# Side-chain swaps in an antibody Fv directed at Fusobacterium RelE

The target was RelE, an addiction module toxin from Fusobacterium; the sequence used may represent a single domain. Its binding site combined an exposed strand, a neighbouring helical face and adjoining loops.

Target sequence: MFKDNVDEIELIIKYSKLVEKFFEKHLDIENQFLKNLEAFYIGKEKNIDIKKLKGTIIPQYRMRIGSYRVIFTVNKESIKVYSIYVEKAGSRGEIYKN

Starting Fv: VH: EVQLVESGGGLVQPGRSLRLSCAASGFSFEYYEMNWVRQAPGKGLEWVSGIEAFSGRISYADSVQGRFTISRDNGKNSLYLQMNSLRAEDTALYFCAKRLGRIYVARDKDVWGQGTMVTVSS VL: QSELTQPRSVSGSPGQSVTISCTGSSSNIGGNSFVHWYQQHPGKAPKLLISGNTERQSGVPDRFSGSKSGNTASLTISGLQAEDEADYYCQSRDFSLGVKVFGTGTDVTVL

Structure prediction before any mutation:
Amino acid sequence: MFKDNVDEIELIIKYSKLVEKFFEKHLDIENQFLKNLEAFYIGKEKNIDIKKLKGTIIPQYRMRIGSYRVIFTVNKESIKVYSIYVEKAGSRGEIYKN
Amino acid sequence: EVQLVESGGGLVQPGRSLRLSCAASGFSFEYYEMNWVRQAPGKGLEWVSGIEAFSGRISYADSVQGRFTISRDNGKNSLYLQMNSLRAEDTALYFCAKRLGRIYVARDKDVWGQGTMVTVSS
Amino acid sequence: QSELTQPRSVSGSPGQSVTISCTGSSSNIGGNSFVHWYQQHPGKAPKLLISGNTERQSGVPDRFSGSKSGNTASLTISGLQAEDEADYYCQSRDFSLGVKVFGTGTDVTVL
């Protein structure tokens, strides 16, 4: 749980080239991803399926949206400001092939 | 083809009300924070109010708090500003704008309308 | 006062660099809220140039750059051109008030 989800948290979100292409074909998944980020970081919603991945120096996370997974890193720029880089997105089988 | 079109401006006396509308097209309106920004003649930009896409959270500039009400209808792709108890200092060109929020996708383009003029004069 | 302070005007000759400052407080820029920069030509709606302090938008020339330090953000235009003559606004959030704030605006003149 991200307990510093204060009303004034800001996020800037960047996509890898692969994620850009994936979201162009899956706008509904992109929209749900963004809605879930807002709900989780800002809205304090507890039922969002985000897990921190183990063994990474930079915090890395996986969000589940139905049969899809979105892998992203979070860099805390300050107490209230986060940079999010979305590395991978796809179905479970697709995301683990490379 | 992405477009925002404001309407509802006009000349009104102090103390009266106006309702502004902003019609959106060419993008998935329901997924974006929407904002009203105004610019008095010959002056700078002033943020007026915003409404978040998912949470529905609303915020207002101090100068309009308690007098203005922002709302949206995602089914009609429309943003509204109800302006009550208008004052001379509310005279401005009112812009509808997408993307002044606290969640930014770096690749998204901003979109502004051309504005609708509100003149409050006795 | 929920506004950010910019110089009223700056000017430069073609090919020179100009820098526009945008000064806030610890409850906005100094608290690391993102700073965005807008360009506005006369009679036109504003256009986003830079988001998140430094990110140039698609189609914006690389002669535009943004930076931030302490309570102050800066927009630098290197290699000034005639079409850069416009008004420029910074914008940020004030997290103590929960509002968005624009800078006072800067009129850039190309000599």
């Amino acid at each position: 749980m991200f307990k510093d989800n204060v009303d004034e948290i800001e996020l800037i979100i960047k996509y890898s080239k692969l994620v850009e292409k994936f979201f162009e074909k899956h706008l509904d998944i992109e929209n749900q991803f963004l809605k879930n980020l807002e709900a989780f970081y800002i809205g304090k919603e507890k039922n969002i399926d985000i897990k921190k991945l183990k063994g990474t120096i930079i915090p890395q996370y996986r969000m589940r949206i139905g049969s899809y997974r979105v892998i992203f890193t979070v860099n805390k720029e300050s107490i209230k400001v986060y940079s999010i880089y979305v590395e991978k997105a796809g179905s479970r089988g697709e995301i683990y092939k490379n | 083809e992405v477009q925002l079109v404001e309407s509802g401006g006009g000349l009104v006396q102090p103390g009266r009300s106006l309702r502004l509308s902003c019609a959106a097209s060419g993008f998935s309106f329901e997924y974006y924070e929407m904002n009203w920004v105004r610019q008095a003649p010959g002056k700078g930009l002033e943020w007026v109010s915003g409404i978040e896409a998912f949470s529905g959270r609303i915020s207002y500039a101090d100068s309009v708090q308690g007098r203005f009400t922002i709302s949206r209808d995602n089914g009609k792709n429309s943003l509204y500003l109800q302006m009550n108890s208008l004052r001379a200092e509310d005279t401005a060109l009112y812009f509808c704008a997408k993307r002044l929020g606290r969640i930014y996708v770096a690749r998204d383009k901003d979109v502004w309308g051309q504005g609708t003029m509100v003149t409050v004069s006795s | 006062q929920s506004e950010l302070t910019q110089p009223r005007s700056v000017s430069g000759s073609p090919g020179q660099s100009v820098t526009i400052s945008c000064t806030g407080s610890s409850s906005n820029i100094g608290g690391n809220s993102f700073v965005h920069w807008y360009q506005q030509h006369p009679g036109k709606a504003p256009k986003l140039l830079i988001s998140g302090n430094t990110e140039r938008q698609s189609g914006v020339p690389d002669r535009f750059s943004g930076s931030k330090s302490g309570n102050t953000a800066s927009l630098t235009i290197s290699g000034l051109q005639a079409e850069d003559e416009a008004d420029y606004y910074c914008q940020s959030r004030d997290f103590s008030l929960g509002v968005k704030v624009f800078g006072t605006g800067t009129d850039v003149t190309v000599l």

Antibody residues carry the prefix H: (heavy) or L: (light) and are numbered sequentially along each chain; target residues have no prefix. All structures and outcomes were computed, with no binding measurements behind them. Each design was built on and compared with the template, the best design up to that point.

## H:S28G + L:F95L

The model suggested that H:S28G + L:F95L left affinity about where it was. Neither residue at H:28 held a steady contact. L:F95 had rested against E8 and K80, whereas leucine lay against E10 and K80, so a smaller hydrophobic group seemed tolerable here. The template was unchanged.

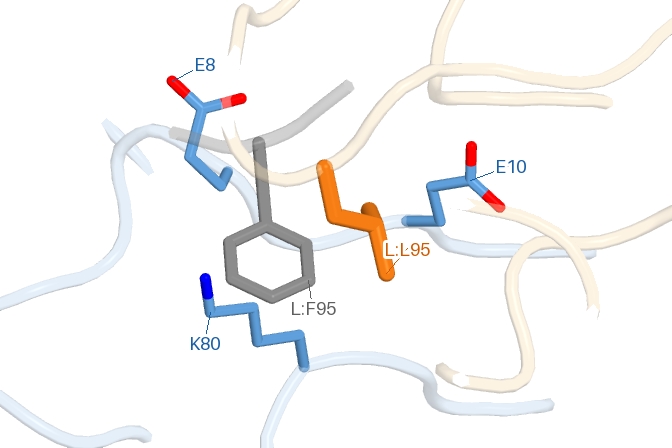
L:F95L with E8, E10 and K80, showing the old side chain in gray, the new in orange and target residues in blue. In every panel, a dashed line is a polar contact in that particular model; some don't hold up in repeat predictions, and the text doesn't count them.

## H:S55R + L:G31D

With H:S55R + L:G31D in place, the binder was predicted to roughly match the template. Arginine traded the serine's hydrogen bonds to E38 for packing against E38 and G43, while L:D31 gained a backbone hydrogen bond to S78. H:R57 lost its salt bridge to D7. Gains and losses may have cancelled, and neither swap was kept.

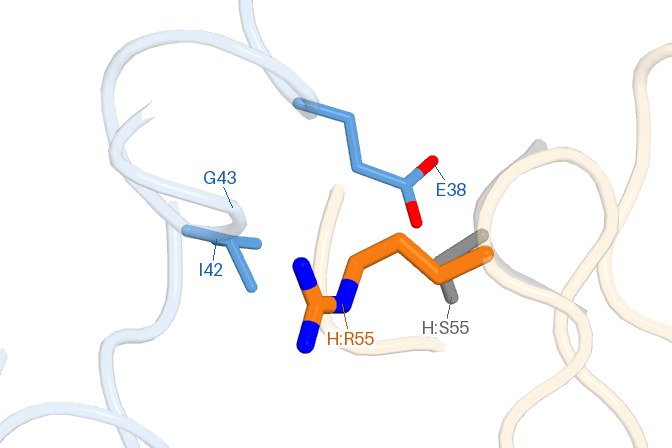
H:S55R with E38, I42 and G43.

## H:V105W + L:E55A

H:V105W + L:E55A appeared severely detrimental to predicted binding. In the template, H:V105 sat against I13, Y15 and L34, and L:E55 formed a salt bridge with K14. The variant could not be placed reliably, so its contacts were unknown. Crowding by tryptophan and removal of the acid were both plausible causes.

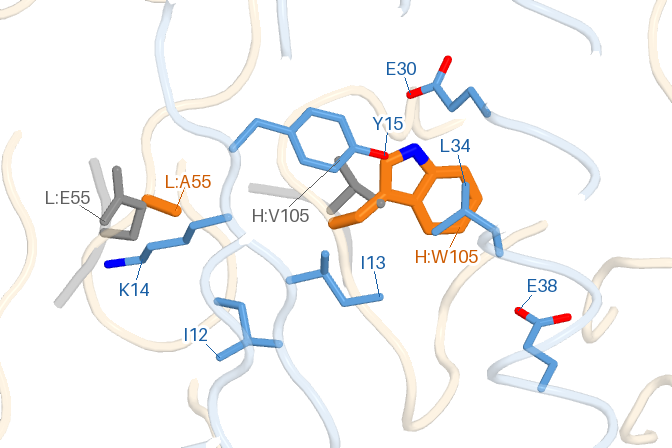
H:V105W + L:E55A with I12, I13, K14, Y15 and L34.

## L:G31A + L:N32G

The binder with L:G31A + L:N32G was a stronger predicted hit than the template. L:A31 gained a backbone hydrogen bond to S78, while L:G32 only grazed S78 and V81, giving up the asparagine's closer contact with S78. L:F95 added packing against E10 and V81. Moving the flexible glycine may have helped CDR-L1 settle, although neither swap was tested alone. This design became the template.

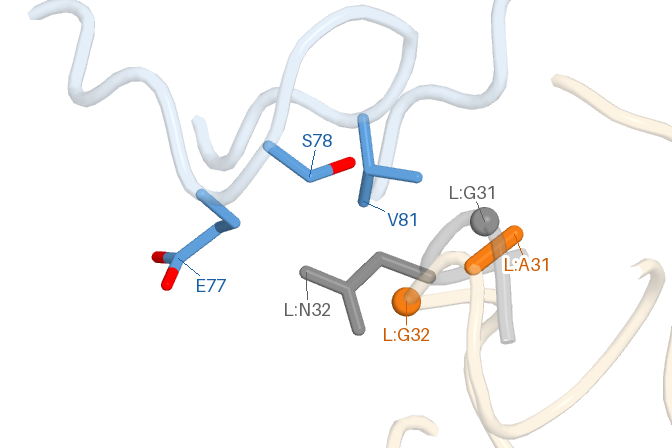
L:G31A + L:N32G with E77, S78 and V81.

## H:E52R + H:R107Y

Introduced into the binder, H:E52R + H:R107Y compromised the computed affinity. Arginine replaced an acid lying close to the like-charged E38 and formed salt bridges with D7 and E38. Tyrosine lay against Y15 and E20, where H:R107 had only skimmed E20. H:A106 lost contact with K14, but the otherwise favorable-looking contacts did not explain the decline.

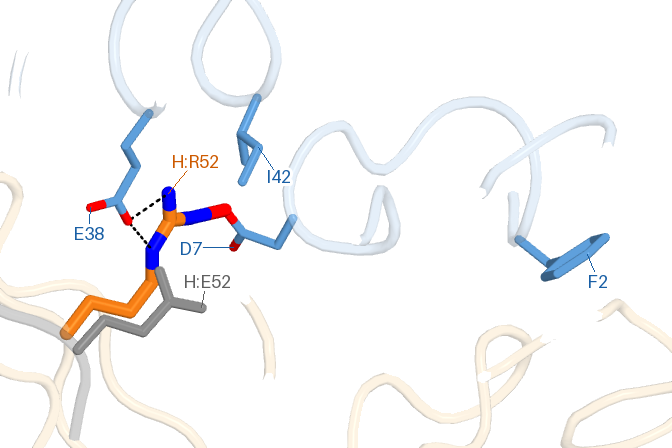
H:E52R with F2, D7, E38 and I42.

## H:R57T + H:V105T

Once H:R57T + H:V105T was engineered in, the target was expected to find the binder a looser partner. The salt bridge from H:57 to E8 disappeared. Valine had nestled against Y15 and L34, but threonine only brushed these and I13, and its neighbours lost packing against I12 and K14. Although threonine resembles valine in shape, its hydroxyl probably suited this hydrophobic patch poorly.

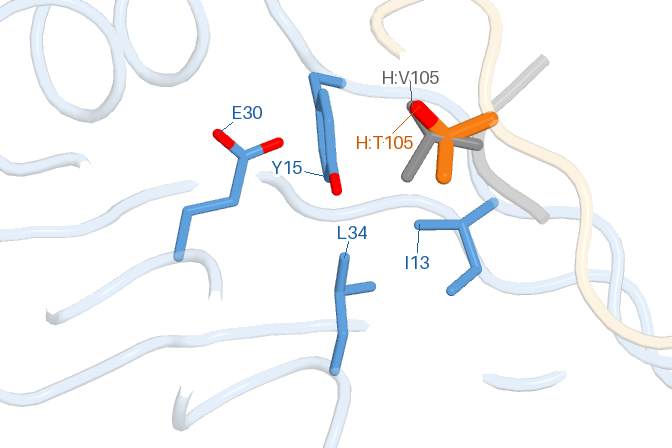
H:V105T with I13, Y15, E30 and L34.

## H:E52K + H:S55I

The model suggested that H:E52K + H:S55I lowered affinity. Lysine removed the like-charge pairing with E38 and formed a salt bridge with E8. Isoleucine, like the serine before it, made only marginal contact around E38, and H:A106 lost its packing against I12. A positive charge at H:52 again accompanied a decline that the contacts did not clearly explain.

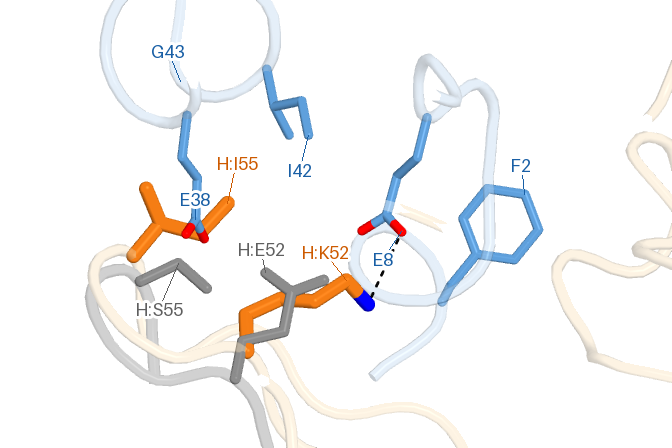
H:E52K + H:S55I with F2, E8, E38, I42 and G43.

## H:R57K + H:V105M

With H:R57K + H:V105M in place, the binder was predicted to underperform the template. Lysine preserved the charge but not the salt bridge to E8. Methionine reached I13 as well as Y15 and L34, yet H:A106 lost packing against I12 and K14. The longer side chain may have shifted its neighbour.

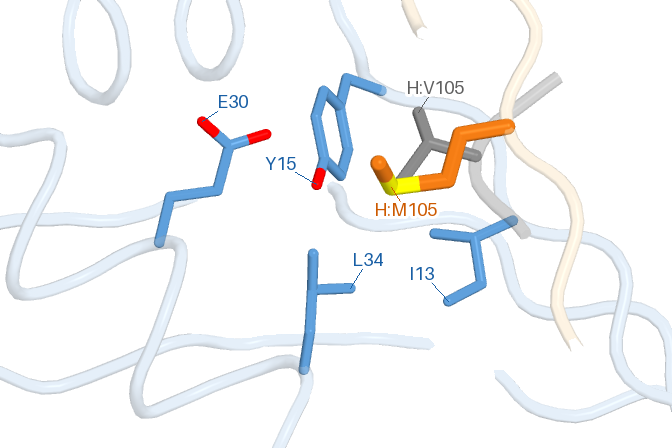
H:V105M with I13, Y15, E30 and L34.

## H:R57H + H:V105F

H:R57H + H:V105F appeared detrimental to modelled binding. Histidine, shorter than arginine and mostly neutral, lost the link to E8. Phenylalanine added I13 to the valine's contacts with Y15 and L34. The missing salt bridge, the bulk of the ring or both could have been responsible.

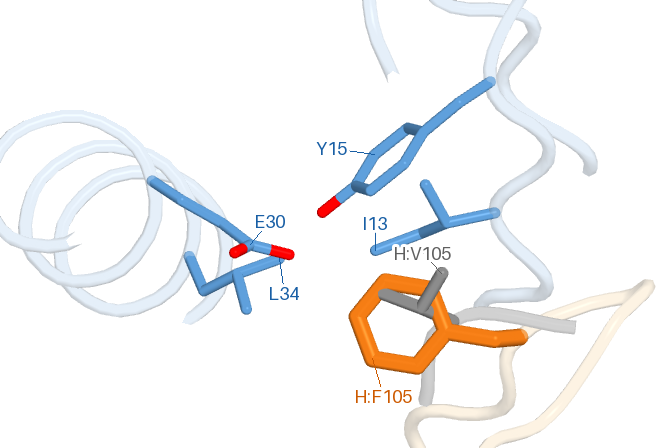
H:V105F with I13, Y15, E30 and L34.

## H:S28Y + H:F54E

The binder with H:S28Y + H:F54E was computed to be a stronger hit than the template. Serine had scarcely reached L27 and N31, whereas tyrosine lay against both. Glutamate retained the phenylalanine's contacts with K35 and E38. Fuller coverage of the helical face by tyrosine was a plausible explanation, though not one tested in isolation. Both swaps were carried forward.

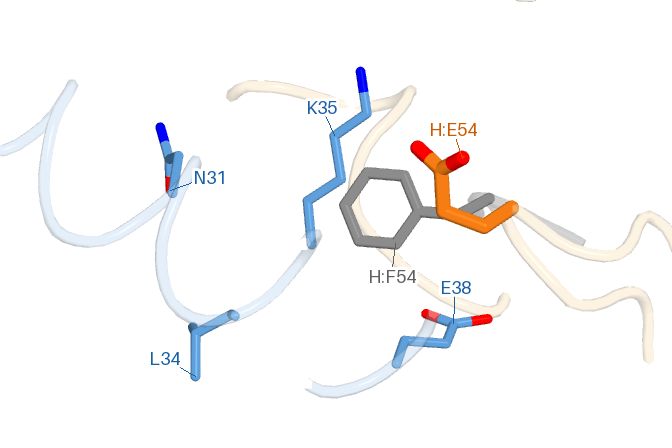
H:F54E with N31, L34, K35 and E38.

## H:E54F + H:R99M

Introduced together, H:E54F + H:R99M improved the predicted affinity. The restored phenylalanine met K35 and E38, as glutamate had, but without placing a negative charge beside E38. Neither residue at H:99 engaged the target steadily, so any effect there was presumably indirect, perhaps through the shape of CDR-H3. This design became the template.

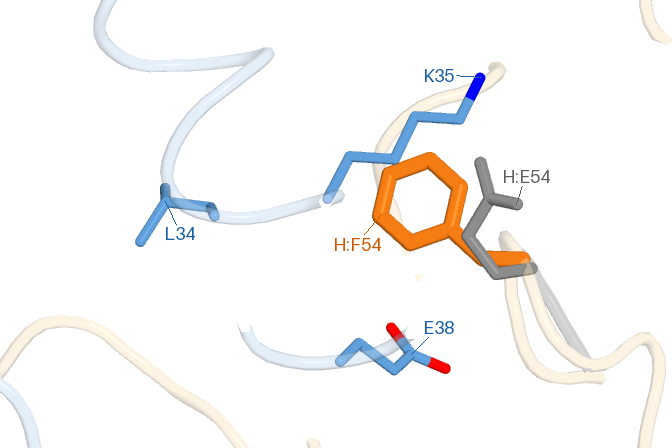
H:E54F with L34, K35 and E38.

## H:V105F + H:A106V

With H:V105F + H:A106V engineered in, the binder was expected to be a far looser partner. Phenylalanine contacted I13 and Y15 but gave up L34. H:V106 preserved the alanine's backbone hydrogen bond to I13 and its packing against I12 and K14, while L:E55 lost its salt bridge to K14. Enlarging adjacent residues may have overfilled the space along the target strand.

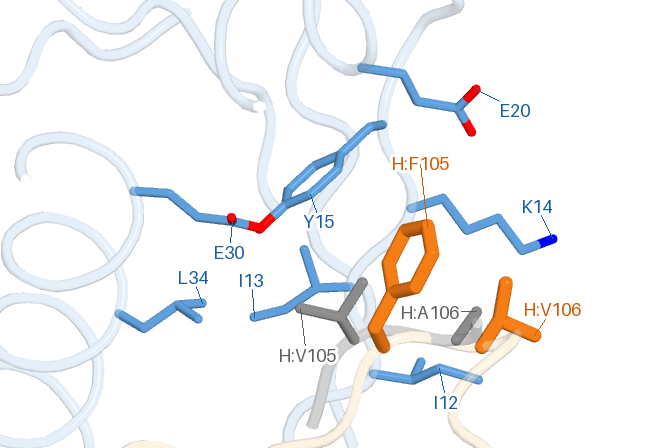
H:V105F + H:A106V with I12, I13, K14, Y15 and L34.

## H:Y31F + H:Y104R

The model suggested that H:Y31F + H:Y104R left affinity lower than before. Phenylalanine kept the contact with N31 and added L27. Arginine maintained the backbone pairing with L11 and I13 and the contact with I12. However, L:F34 lost packing against E10, and the salt bridge between L:E55 and K14 broke, suggesting that the light chain's fit had been disturbed.

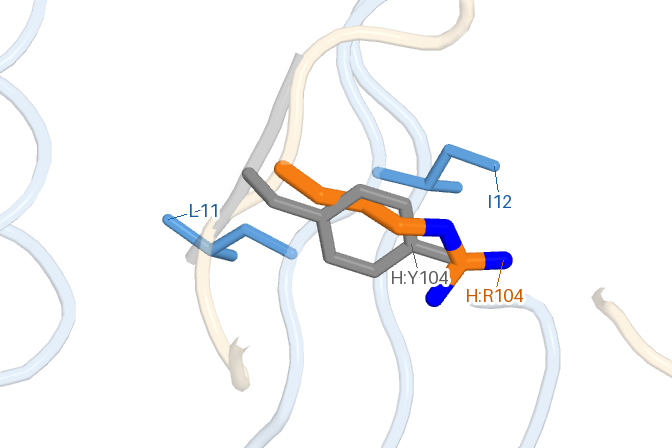
H:Y104R with L11 and I12.

## H:V105Y + L:G32M

With H:V105Y + L:G32M in place, the modelled binder underperformed the template. Tyrosine stayed against Y15 and hydrogen-bonded to E20 but left L34, and H:A106 lost contact with K14. Methionine met S78 more fully than glycine had. The new contacts apparently did not make up for the lost packing or for the glycine's flexibility.

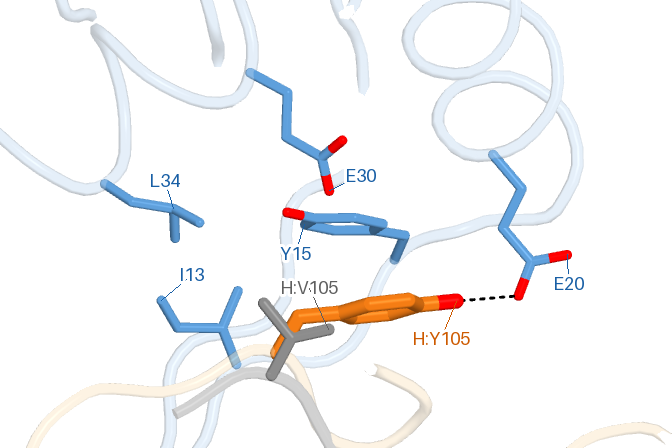
H:V105Y with I13, Y15, E20, E30 and L34.

## H:Y31L + H:R57K

H:Y31L + H:R57K appeared largely inconsequential for predicted binding. Leucine took over the tyrosine's contact with N31. Lysine lost the hydrogen bond to the D7 backbone but this time held the salt bridge to E8. Its tolerance here hinted that methionine had been the costlier part of H:R57K + H:V105M, although the templates differed. Neither swap was kept.

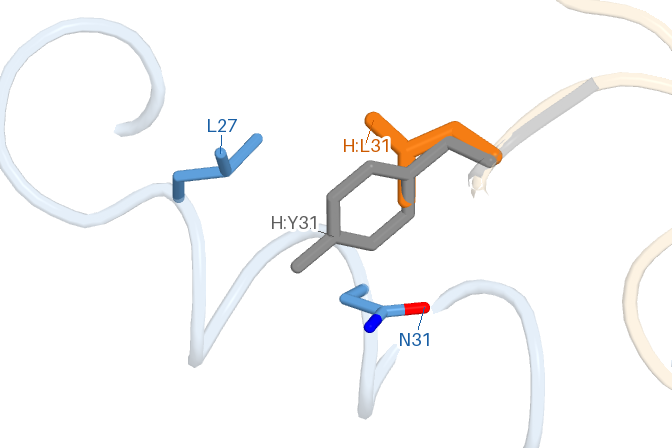
H:Y31L with L27 and N31, with the old binder superposed on the new pose.

## H:S28Y + H:R99M + L:G31A + L:N32G

The best design overall was the template established by H:E54F + H:R99M. With H:54 back to phenylalanine, it differed from the start by H:S28Y + H:R99M + L:G31A + L:N32G. It was predicted to bind far better than the starting Fv, and its interface was modelled with confidence.

Final Fv: VH: EVQLVESGGGLVQPGRSLRLSCAASGFYFEYYEMNWVRQAPGKGLEWVSGIEAFSGRISYADSVQGRFTISRDNGKNSLYLQMNSLRAEDTALYFCAKMLGRIYVARDKDVWGQGTMVTVSS VL: QSELTQPRSVSGSPGQSVTISCTGSSSNIGAGSFVHWYQQHPGKAPKLLISGNTERQSGVPDRFSGSKSGNTASLTISGLQAEDEADYYCQSRDFSLGVKVFGTGTDVTVL

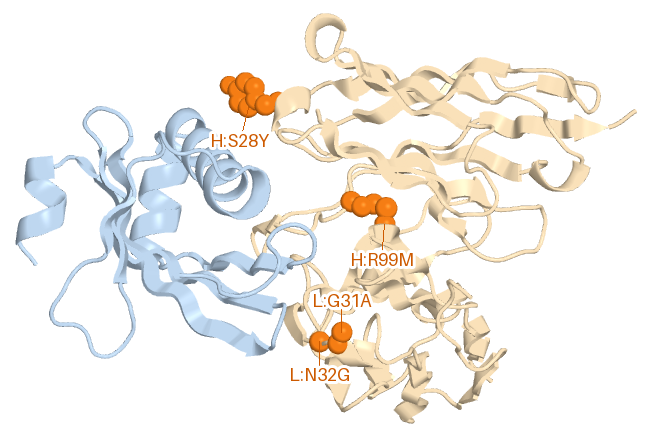
The final complex, with the target in pale blue, the binder in pale orange and side chains that differ from the start as orange spheres.

## What the predictions favored

The predictions favored a CDR-H3 paired with the target strand, with the backbones of H:R102, H:Y104 and H:A106 hydrogen-bonded along L11 and I13, and the hydrophobic H:I103 against L11, E38 and I42. Compact, nonpolar side chains seemed to suit H:105 and H:106. Every design that made H:V105 larger or more polar fared worse, although each carried a second swap.

Around this core, the favored design placed aromatic residues at H:28 and H:54 against the helical face, while H:31 tolerated leucine in place of tyrosine. It had a long basic residue at H:57 for E8, an acid at L:55 for K14, and small residues at L:31 and L:32 near S78. The rings of L:F34 and L:F95 covered the surface around E10, and methionine occupied H:99 without steady target contact.

Within the limits of paired swaps, the predictions argued against a positive charge at H:52 or H:104, added bulk at H:105 and H:106, and changes that loosened the hold on I12 and K14, even when new contacts formed elsewhere.